Student: The target is 2,5-diketo-D-gluconate reductase B from Halobacteria.

Target sequence: MSLDLPDIGFGTSGAKGHECADAVWTALDAGYRLVDTAQMYDNEPAVGAGIRLSEVAREDIVLASKILPDNLGYEDAKRSSEESLERLGVAESRSDSSASQNASRSGDVDAVDLLYVHWPTGAYDPEESLRALQELHEEGVARNVGVSNFTPELLDEAREILDIDIAAHQVECHPLFPQDELRAYADEHGHTLVGYCPLGQGEIFDTPELREVAERHDTTVAAVCIAWAVEKGVVPIPQSTDADHIRANREATDLELTEEDVATIDGIEDEERLIDPDAAAWNQ

Starting minibinder: MSEEKRRLERIIKREVRELHREAQEEEGLSKREKVKLFRRSAGIFAVDLADYTLEERKRRGRDEESEQVEIYNFIFDEVQELVEELQERILR

Co-folded model of the target and the binder:
């Protein structure tokens, strides 16, 4: 059974303190229902703050976090994930005005909806790390589990070790790095591809094909990038602390690309991987 | 820490009630818009108070992870309780 992710999520990398809390609050107000953070971002308390003071009920939000590479040993994965829950403070609000709110604040184990292996680096050991991840799921710390920055070979290995499904695989994905192989893999095995850097950090906005499609729709290249990801069945998680960009990115999921638009974008021959650390699995 | 929590509670009650009053006084906003403003302002205040408190504790050598998380959550729990109580007065 796969996790039912919204068409778009809100990325929080690079945001901290009250700016992060405000950005999360703004995203939820604008209609985002997936919020993505990580131990590595050093912003989990601020993300939790944005959620707690939102009018959106916790149960309607998919909250994702990620285990830091240095915490991927068995004991550290278990301990640090519990600490993530505490930093996020994800207990349901009792004052939510929704008539159909779920059980009391004290009735259920606090949980994230999705917990990832962030990078298969550092202390990552498939047997220890994935066993810890599976036990965190079984213990109710994570309702679903995922991986990030894996290769097909690493995904095969993880599927052999885990007794539970991988719900999501998070990788860089945008029109100049469309992940054809990993998208096909996700379709074959029934998990969701979540795309980070869906706007190519702005570096891809001068691409003629993207500009052409944006002009056809009298919109921005950013909106085209988001609509393209959604059309491909990828869940983009754009990040911003600018309220106008947060709202515009959310609205971009309403943009309907024609078959001609998609063919124009898919015809781009240039590829550009933007997040490419030496330690990444694909560089080994 | 008990004394610190009492001080924090007093600060929170004073400041959140002021933010509530300021939001209620905004002309040109609907009741729903006033609630959104109040919640946003209180959230920003809570983060700022938490960051300030933890920085002060760090300066005094009090930076154990469990204690920091406890203080952070105390501040947010207290703010959230007041916000939820007071926002209903805006909606009346």
């Amino acid at each position: 059974m796969s996790l039912d992710l919204p068409d778009i999520g809100f990325g929080t990398s690079g945001a901290k303190g009250h700016e992060c809390a405000d950005a999360v609050w703004t995203a939820l107000d604008a209609g985002y229902r997936l919020v993505d953070t990580a131990q590595m971002y050093d912003n989990e308390p601020a993300v939790g703050a944005g959620i707690r003071l939102s009018e959106v009920a916790r149960e309607d939000i998919v909250l994702a976090s990620k285990i830091l590479p240095d915490n991927l040993g068995y004991e550290d994965a278990k301990r640090s994930s519990e600490e993530s829950l505490e930093r996020l403070g994800v207990a349901e609000s009792r004052s939510d005005s929704s008539a159909s709110q779920n059980a009391s604040r004290s009735g259920d184990v606090d949980a994230v909806d999705l917990l990832y292996v962030h990078w298969p680096t550092g202390a990552y050991d498939p047997e220890e790390s994935l066993r810890a991840l599976q036990e965190l799921h079984e213990e109710g710390v994570a309702r679903n589990v995922g991986v990030s920055n894996f290769t097909p070979e690493l995904l095969d290995e993880a599927r052999e070790i885990l007794d539970i499904d991988i719900a999501a695989h998070q990788v860089e994905c945008h029109p100049l790095f469309p992940q054809d192989e990993l998208r096909a893999y996700a379709d074959e095995h029934g998990h969701t591809l979540v795309g980070y850097c869906p706007l190519g950090q702005g570096e891809i906005f001068d691409t003629p094909e993207l500009r052409e499609v944006a002009e056809r729709h009298d919109t921005t290249v950013a909106a085209v990038c988001i609509a393209w990801a959604v059309e491909k069945g990828v869940v983009p998680i754009p990040q911003s602390t600018d309220a106008d960009h947060i709202r515009a990115n959310r609205e971009a999921t309403d943009l309907e690309l024609t078959e001609e638009d998609v063919a124009t974008i898919d015809g781009i021959e240039d590829e550009e991987r933007l997040i490419d650390p030496d330690a990444a699995a694909w560089n080994q | 820490m008990s004394e610190e929590k009492r001080r924090l509670e007093r600060i929170i009650k004073r400041e959140v009630r002021e933010l509530h009053r300021e939001a209620q006084e905004e002309e040109g906003l609907s009741k729903r818009e006033k609630v959104k403003l109040f919640r946003r302002s209180a959230g920003i205040f809570a983060v700022d108070l938490a960051d300030y408190t933890l920085e002060e504790r760090k300066r005094r050598g009090r930076d154990e992870e469990s204690e920091q998380v406890e203080i952070y959550n105390f501040i947010f729990d207290e703010v959230q309780e007041l916000v939820e109580e007071l926002q209903e007065r805006i909606l009346r």

Tutor: Every structure and outcome here reflects a computer prediction of the interface rather than a lab measurement.

Student: The first round makes Q80→Y in the binder. What happens?

Tutor: The mutation is predicted to be beneficial, and it becomes the baseline. Q80, on the binder's third helix, lies against target R52 and L53 and hydrogen bonds to the R52 backbone. Tyrosine gives up that bond and the L53 contact, resting instead on target R52 and S93. An aromatic ring can offer a broad face to arginine, which may help. Elsewhere, binder K36 reaches target E55, while binder R39 and N73 lose hydrogen bonds to the target's backbone, so the contacts alone don't settle the cause.

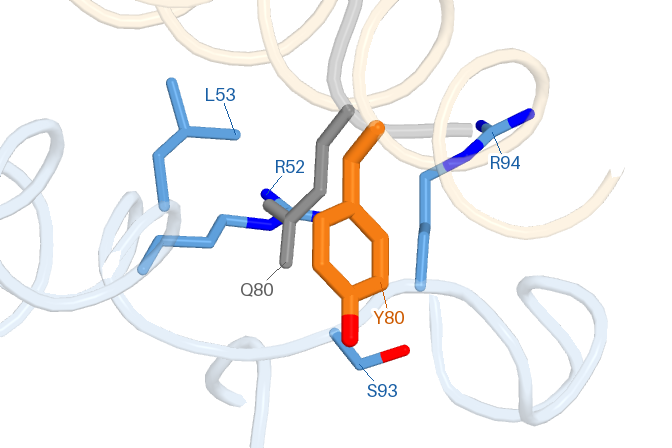
Q80→Y beside target R52, L53, S93 and R94, with the old side chain in gray, the new one in orange and target residues in blue. Each close-up shows one of several predicted models, with close polar atoms joined by dashes; the description keeps to bonds found in a majority of the models.

Student: With Y80 in place, what does L8→A do?

Tutor: It is also predicted to be beneficial and joins the baseline. Position 8 is on the first helix, and neither residue makes lasting contact with the target. Binder V69 newly leans on target R87, so the smaller side chain might let the helices settle differently, but the contacts offer no direct explanation.

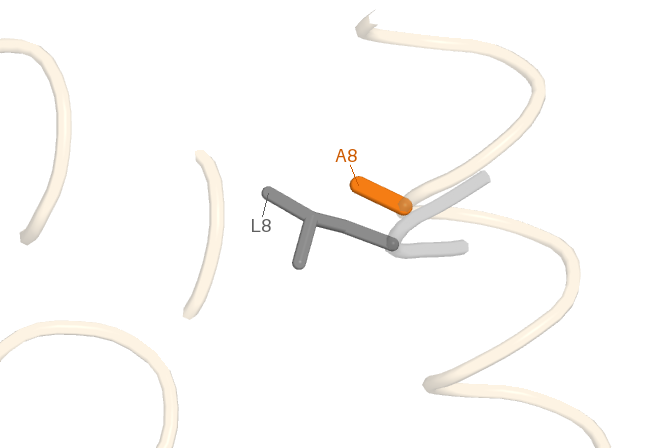
L8→A, with no target residue near enough to draw.

Student: How about R39→N/E65→K?

Tutor: The pair is predicted to be strongly deleterious, so the baseline stays. R39, on the second helix, donates a hydrogen bond to the backbone of target R52, and the much shorter asparagine may not reach. E65, on the third helix, sits near the similarly negative target E83, so lysine might seem attractive there. But the mutant has no reliable placement on the target, leaving no new contacts to interpret, and neither mutation can be blamed alone.

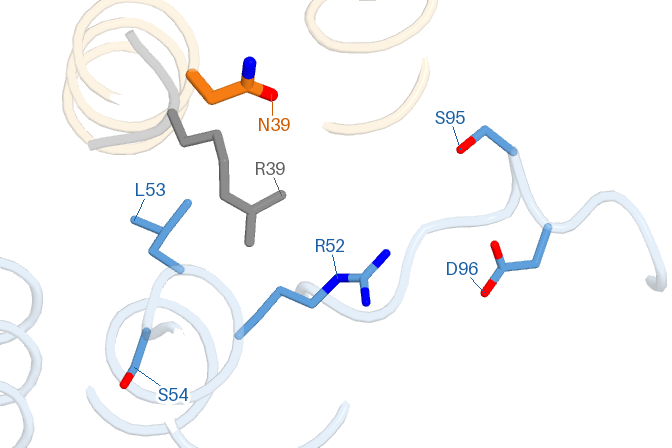
R39→N, shown with target R52, L53, S54, S95 and D96.

Student: What comes of E81→D?

Tutor: That is predicted to be neutral and isn't kept. On the third helix, E81 only grazes target R94, whereas the shorter aspartate forms a salt bridge with it. A charge pair at an exposed edge competes with water, which may be why it adds so little.

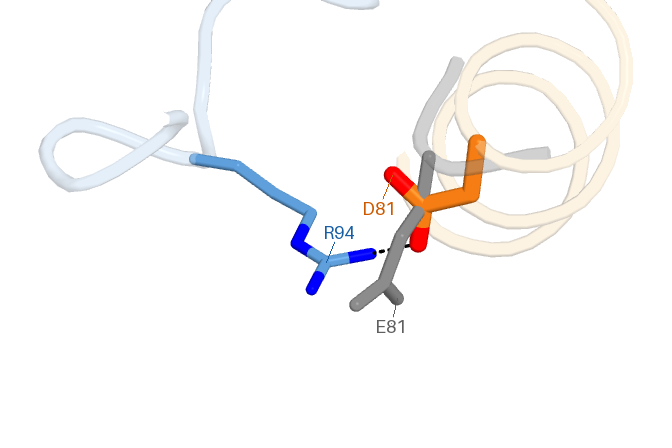
E81→D next to target R94.

Student: And Q68→V/N73→I?

Tutor: Together they are predicted to be highly deleterious, and both are dropped. In the baseline, these third-helix residues make only glancing contact, Q68 with target P45 and R87, and N73 with target V90. The mutant cannot be positioned with any certainty. Valine and isoleucine lack side-chain hydrogen bonding groups and branch near the backbone, which suits a helix less well. Either property could matter, at either position.

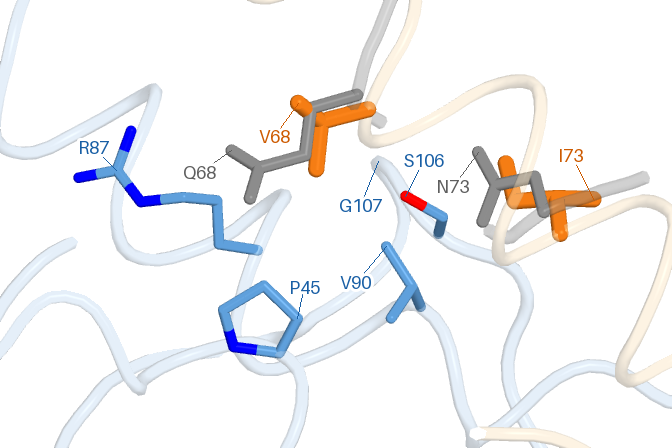
Q68→V/N73→I, with target P45, R87, V90, S106 and G107.

Student: The next round tries G43→L. How does it fare?

Tutor: It is predicted to be strongly beneficial and is carried forward. Glycine, on the second helix, has no side chain and hardly meets target L53. Leucine nestles among target A21, W25, A49, G50 and L53, apparently filling a vacant hydrophobic hollow. It also favors a helix more than glycine does.

The binder shifts as well. Its K36 now lies against target D29, R39 against target E55, and F76 against target L53, while its Y72 and F76 leave target V90 and A91, respectively.

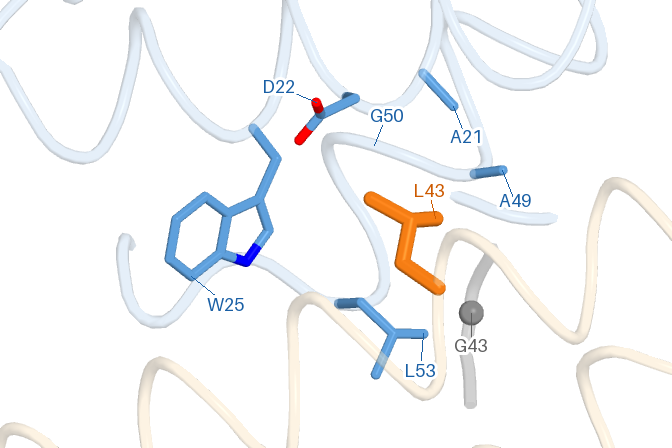
G43→L among target A21, D22, W25, A49, G50 and L53.

Student: On that baseline, what does R60→M do?

Tutor: The predicted effect is neutral, so R60 stays. This second-helix position has no persistent target contact as either arginine or methionine, which fits the indifference to losing its charge.

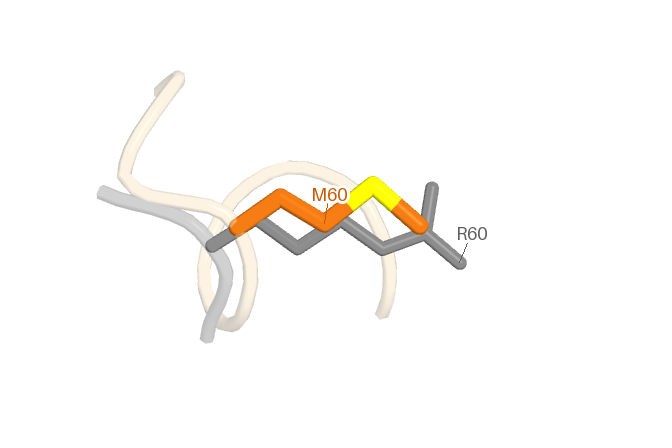
R60→M, with no target residue within drawing range.

Student: What about K36→S?

Tutor: This one is predicted to be deleterious and is set aside. From the second helix, K36 rests on target W25 and D29 and forms a salt bridge with D29. Serine still touches W25 and adds a hydrogen bond to target E55, but loses D29. The new bond seems a poor substitute for a long, positive side chain.

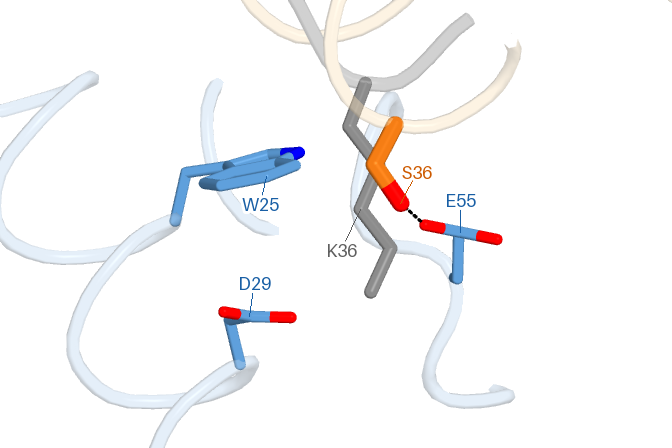
K36→S near target W25, D29 and E55.

Student: And K36→A?

Tutor: Alanine is likewise predicted to be deleterious, so the baseline keeps lysine. Contact with target W25 survives, but the packing and salt bridge with target D29 disappear. Both small replacements share that loss, suggesting that reaching D29 is an important part of this position's job.

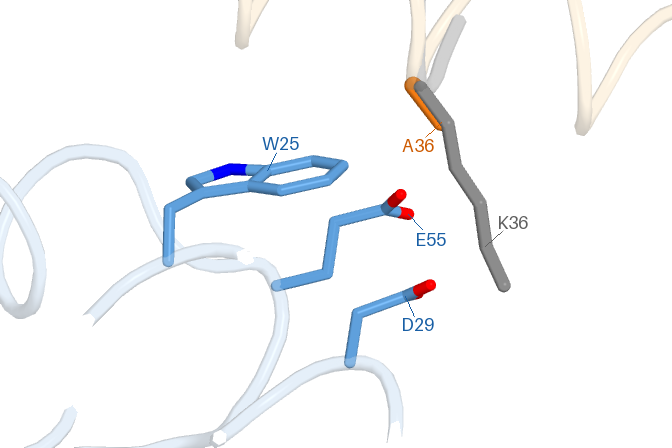
K36→A near target W25, D29 and E55.

Student: How does K5→E/Y80→R compare with the baseline?

Tutor: The combination is predicted to be neutral and isn't adopted. Position 5, on the first helix, has no regular target contact before or after. At 80, tyrosine's packing on target R52 gives way to arginine's packing on target L53 and a salt bridge with target D108. Binder N73 gains a hydrogen bond to target R52, while binder V83 loses touch with target L53. These gains and losses may roughly cancel.

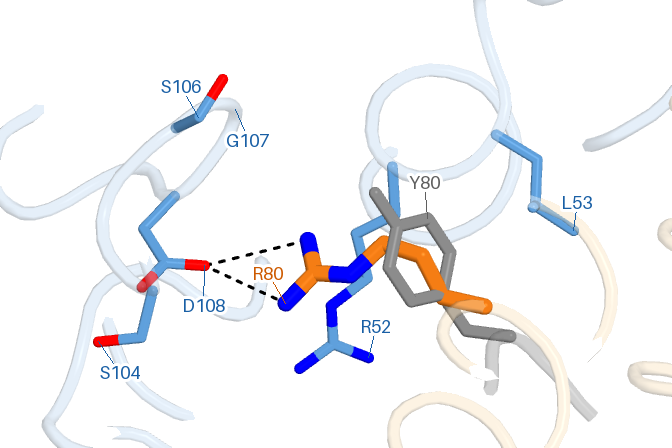
Y80→R, shown with target R52, L53, S104, S106, G107 and D108.

Student: What happens with R39→E?

Tutor: It is predicted to be severely deleterious, and arginine is retained. In this baseline, R39 hydrogen bonds to the backbone of target L53 and S54 and lies along target L53 and E55, where a helix runs into a loop. Glutamate merely brushes L53. It cannot donate hydrogen bonds to backbone carbonyls, and it brings negative charge toward E55, both plausible reasons for the decline.

The binder also moves. Its F76 picks up target A91, but K36 loses target D29 and L43 loses target G50.

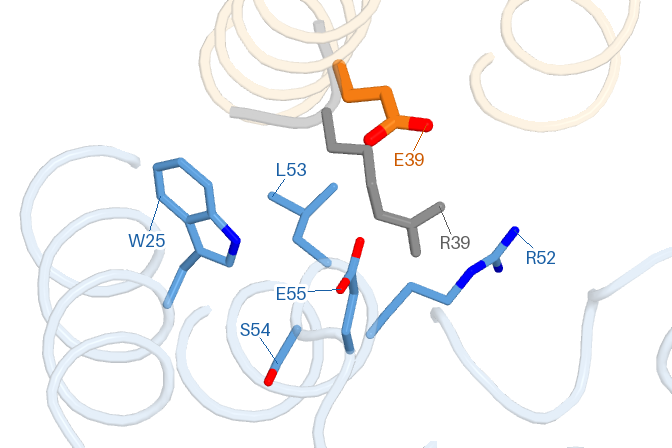
R39→E, with target W25, R52, L53, S54 and E55.

Student: What does V35→Y do?

Tutor: The mutation is predicted to be strongly deleterious and is left out. V35, on the second helix, scarcely reaches target E55, while tyrosine presses against it. Meanwhile, packing is lost between binder R39 and that same E55, binder K36 and target D29, and binder Q68 and target P45. The bulky ring may crowd its neighbors, gaining contact at their expense.

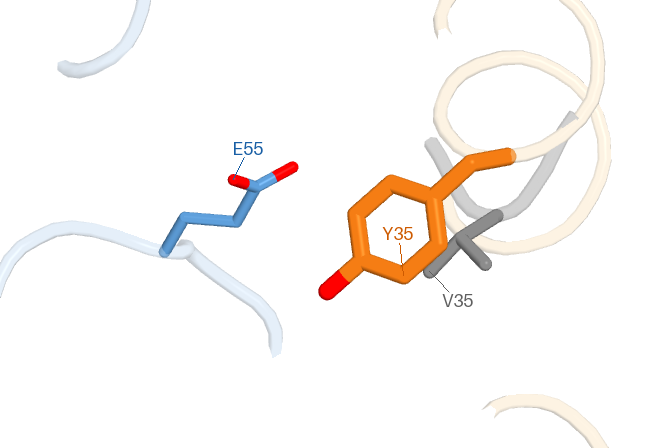
V35→Y beside target E55.

Student: How about S41→T?

Tutor: That is predicted to be neutral, leaving the baseline as it is. Although position 41 is on the second helix, neither residue engages the target consistently, and the extra methyl group seems to be tolerated.

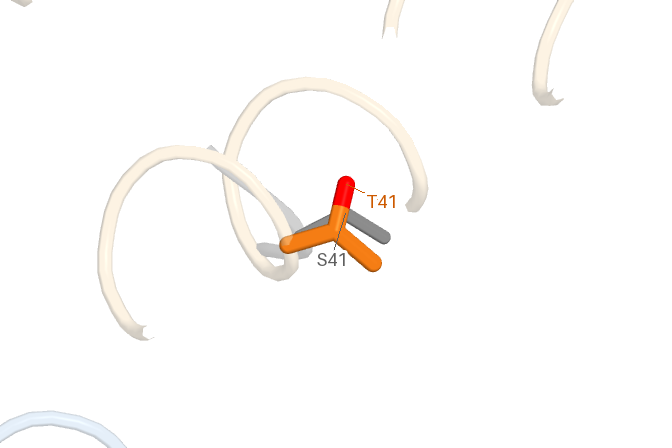
S41→T, with no target residue close enough to show.

Student: And R39→F/V69→T?

Tutor: This pair is predicted to be very deleterious, and neither mutation is kept. Phenylalanine rests on target R52 and L53 but cannot make arginine's hydrogen bonds to the target's backbone. On the third helix, V69 lies against target E86 and R87, and threonine keeps the E86 contact while hydrogen bonding to R87.

The binder repositions, bringing its R40 onto target L53 and L43 onto target R52 and A91, while its K36 loses both target W25 and D29. The two mutations can't be separated here, though every variant replacing R39 fares much worse, consistent with a need for its long reach and hydrogen bond donors.

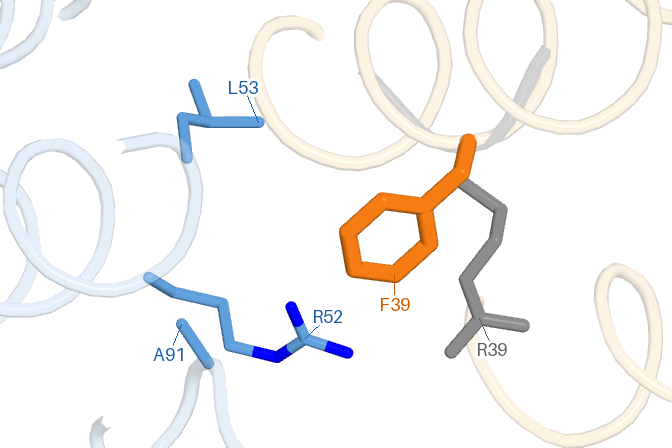
R39→F near target R52, L53 and A91, with the old binder superimposed on the new pose.

Student: What about F76→V/Y80→R?

Tutor: The pair is predicted to be beneficial and becomes the baseline. On the third helix, F76 contacts target A49 and L53, while the smaller valine contacts A49 and R52. Arginine at 80 keeps tyrosine's packing on target R52 and adds L53, despite placing positive charges close together. Binder N73 gains hydrogen bonds to target R52 and the backbone of target E86, while binder Q68 leaves target P45.

Since Y80→R with K5→E is predicted to be neutral, the smaller residue at 76 may make room for a better arrangement. But F76→V is never tested alone, so the credit belongs to the pair.

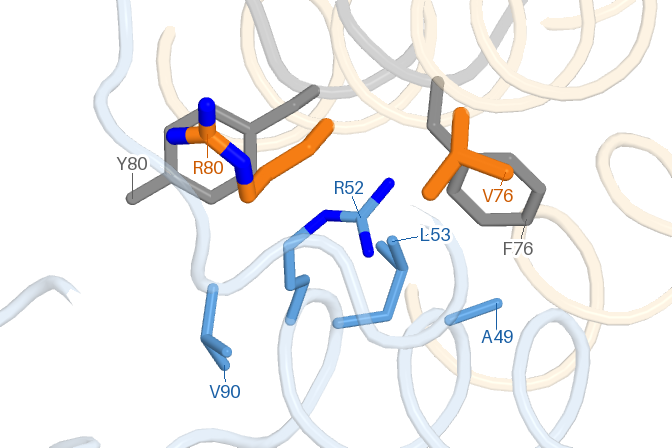
F76→V/Y80→R, with target A49, R52, L53 and V90.

Student: Which design is best overall?

Tutor: That last baseline, carrying L8→A/G43→L/F76→V/Q80→R relative to the start. It is predicted to be a large improvement, with a confidently modelled interface.

Final sequence: MSEEKRRAERIIKREVRELHREAQEEEGLSKREKVKLFRRSALIFAVDLADYTLEERKRRGRDEESEQVEIYNFIVDEVRELVEELQERILR

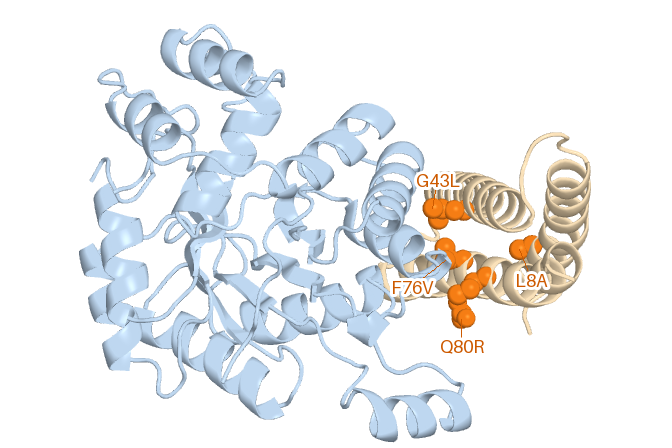
The final complex, with the target in pale blue, the binder in pale orange and side chains that differ from the start as orange spheres.

Student: So what does this target want from a binder?

Tutor: The predictions favor a hydrophobic side chain such as leucine at binder position 43, filling the hollow around target A21, W25, A49, G50 and L53. On the same helix, they favor long, positive residues: K36 to pair with target D29, and R39 to hydrogen bond to the backbone of target L53 and S54. Binder R32 and R40 add salt bridges to target E55 and D22, and binder I44, V47 and D48 surround target H18, though none of these is tested by mutation.

On the third helix, the predictions favor a compact, nonpolar V76 together with a long R80 along target R52 and L53. Binder N73 and D77 give target R52 polar partners in the model, while binder E65 and V69 meet target R87.

They argue against shortening K36, replacing R39, putting a bulky ring at 35, and making 68 and 73 branched and hydrophobic together. An added contact alone is a poor guide, especially when it disturbs those that K36 and R39 already make.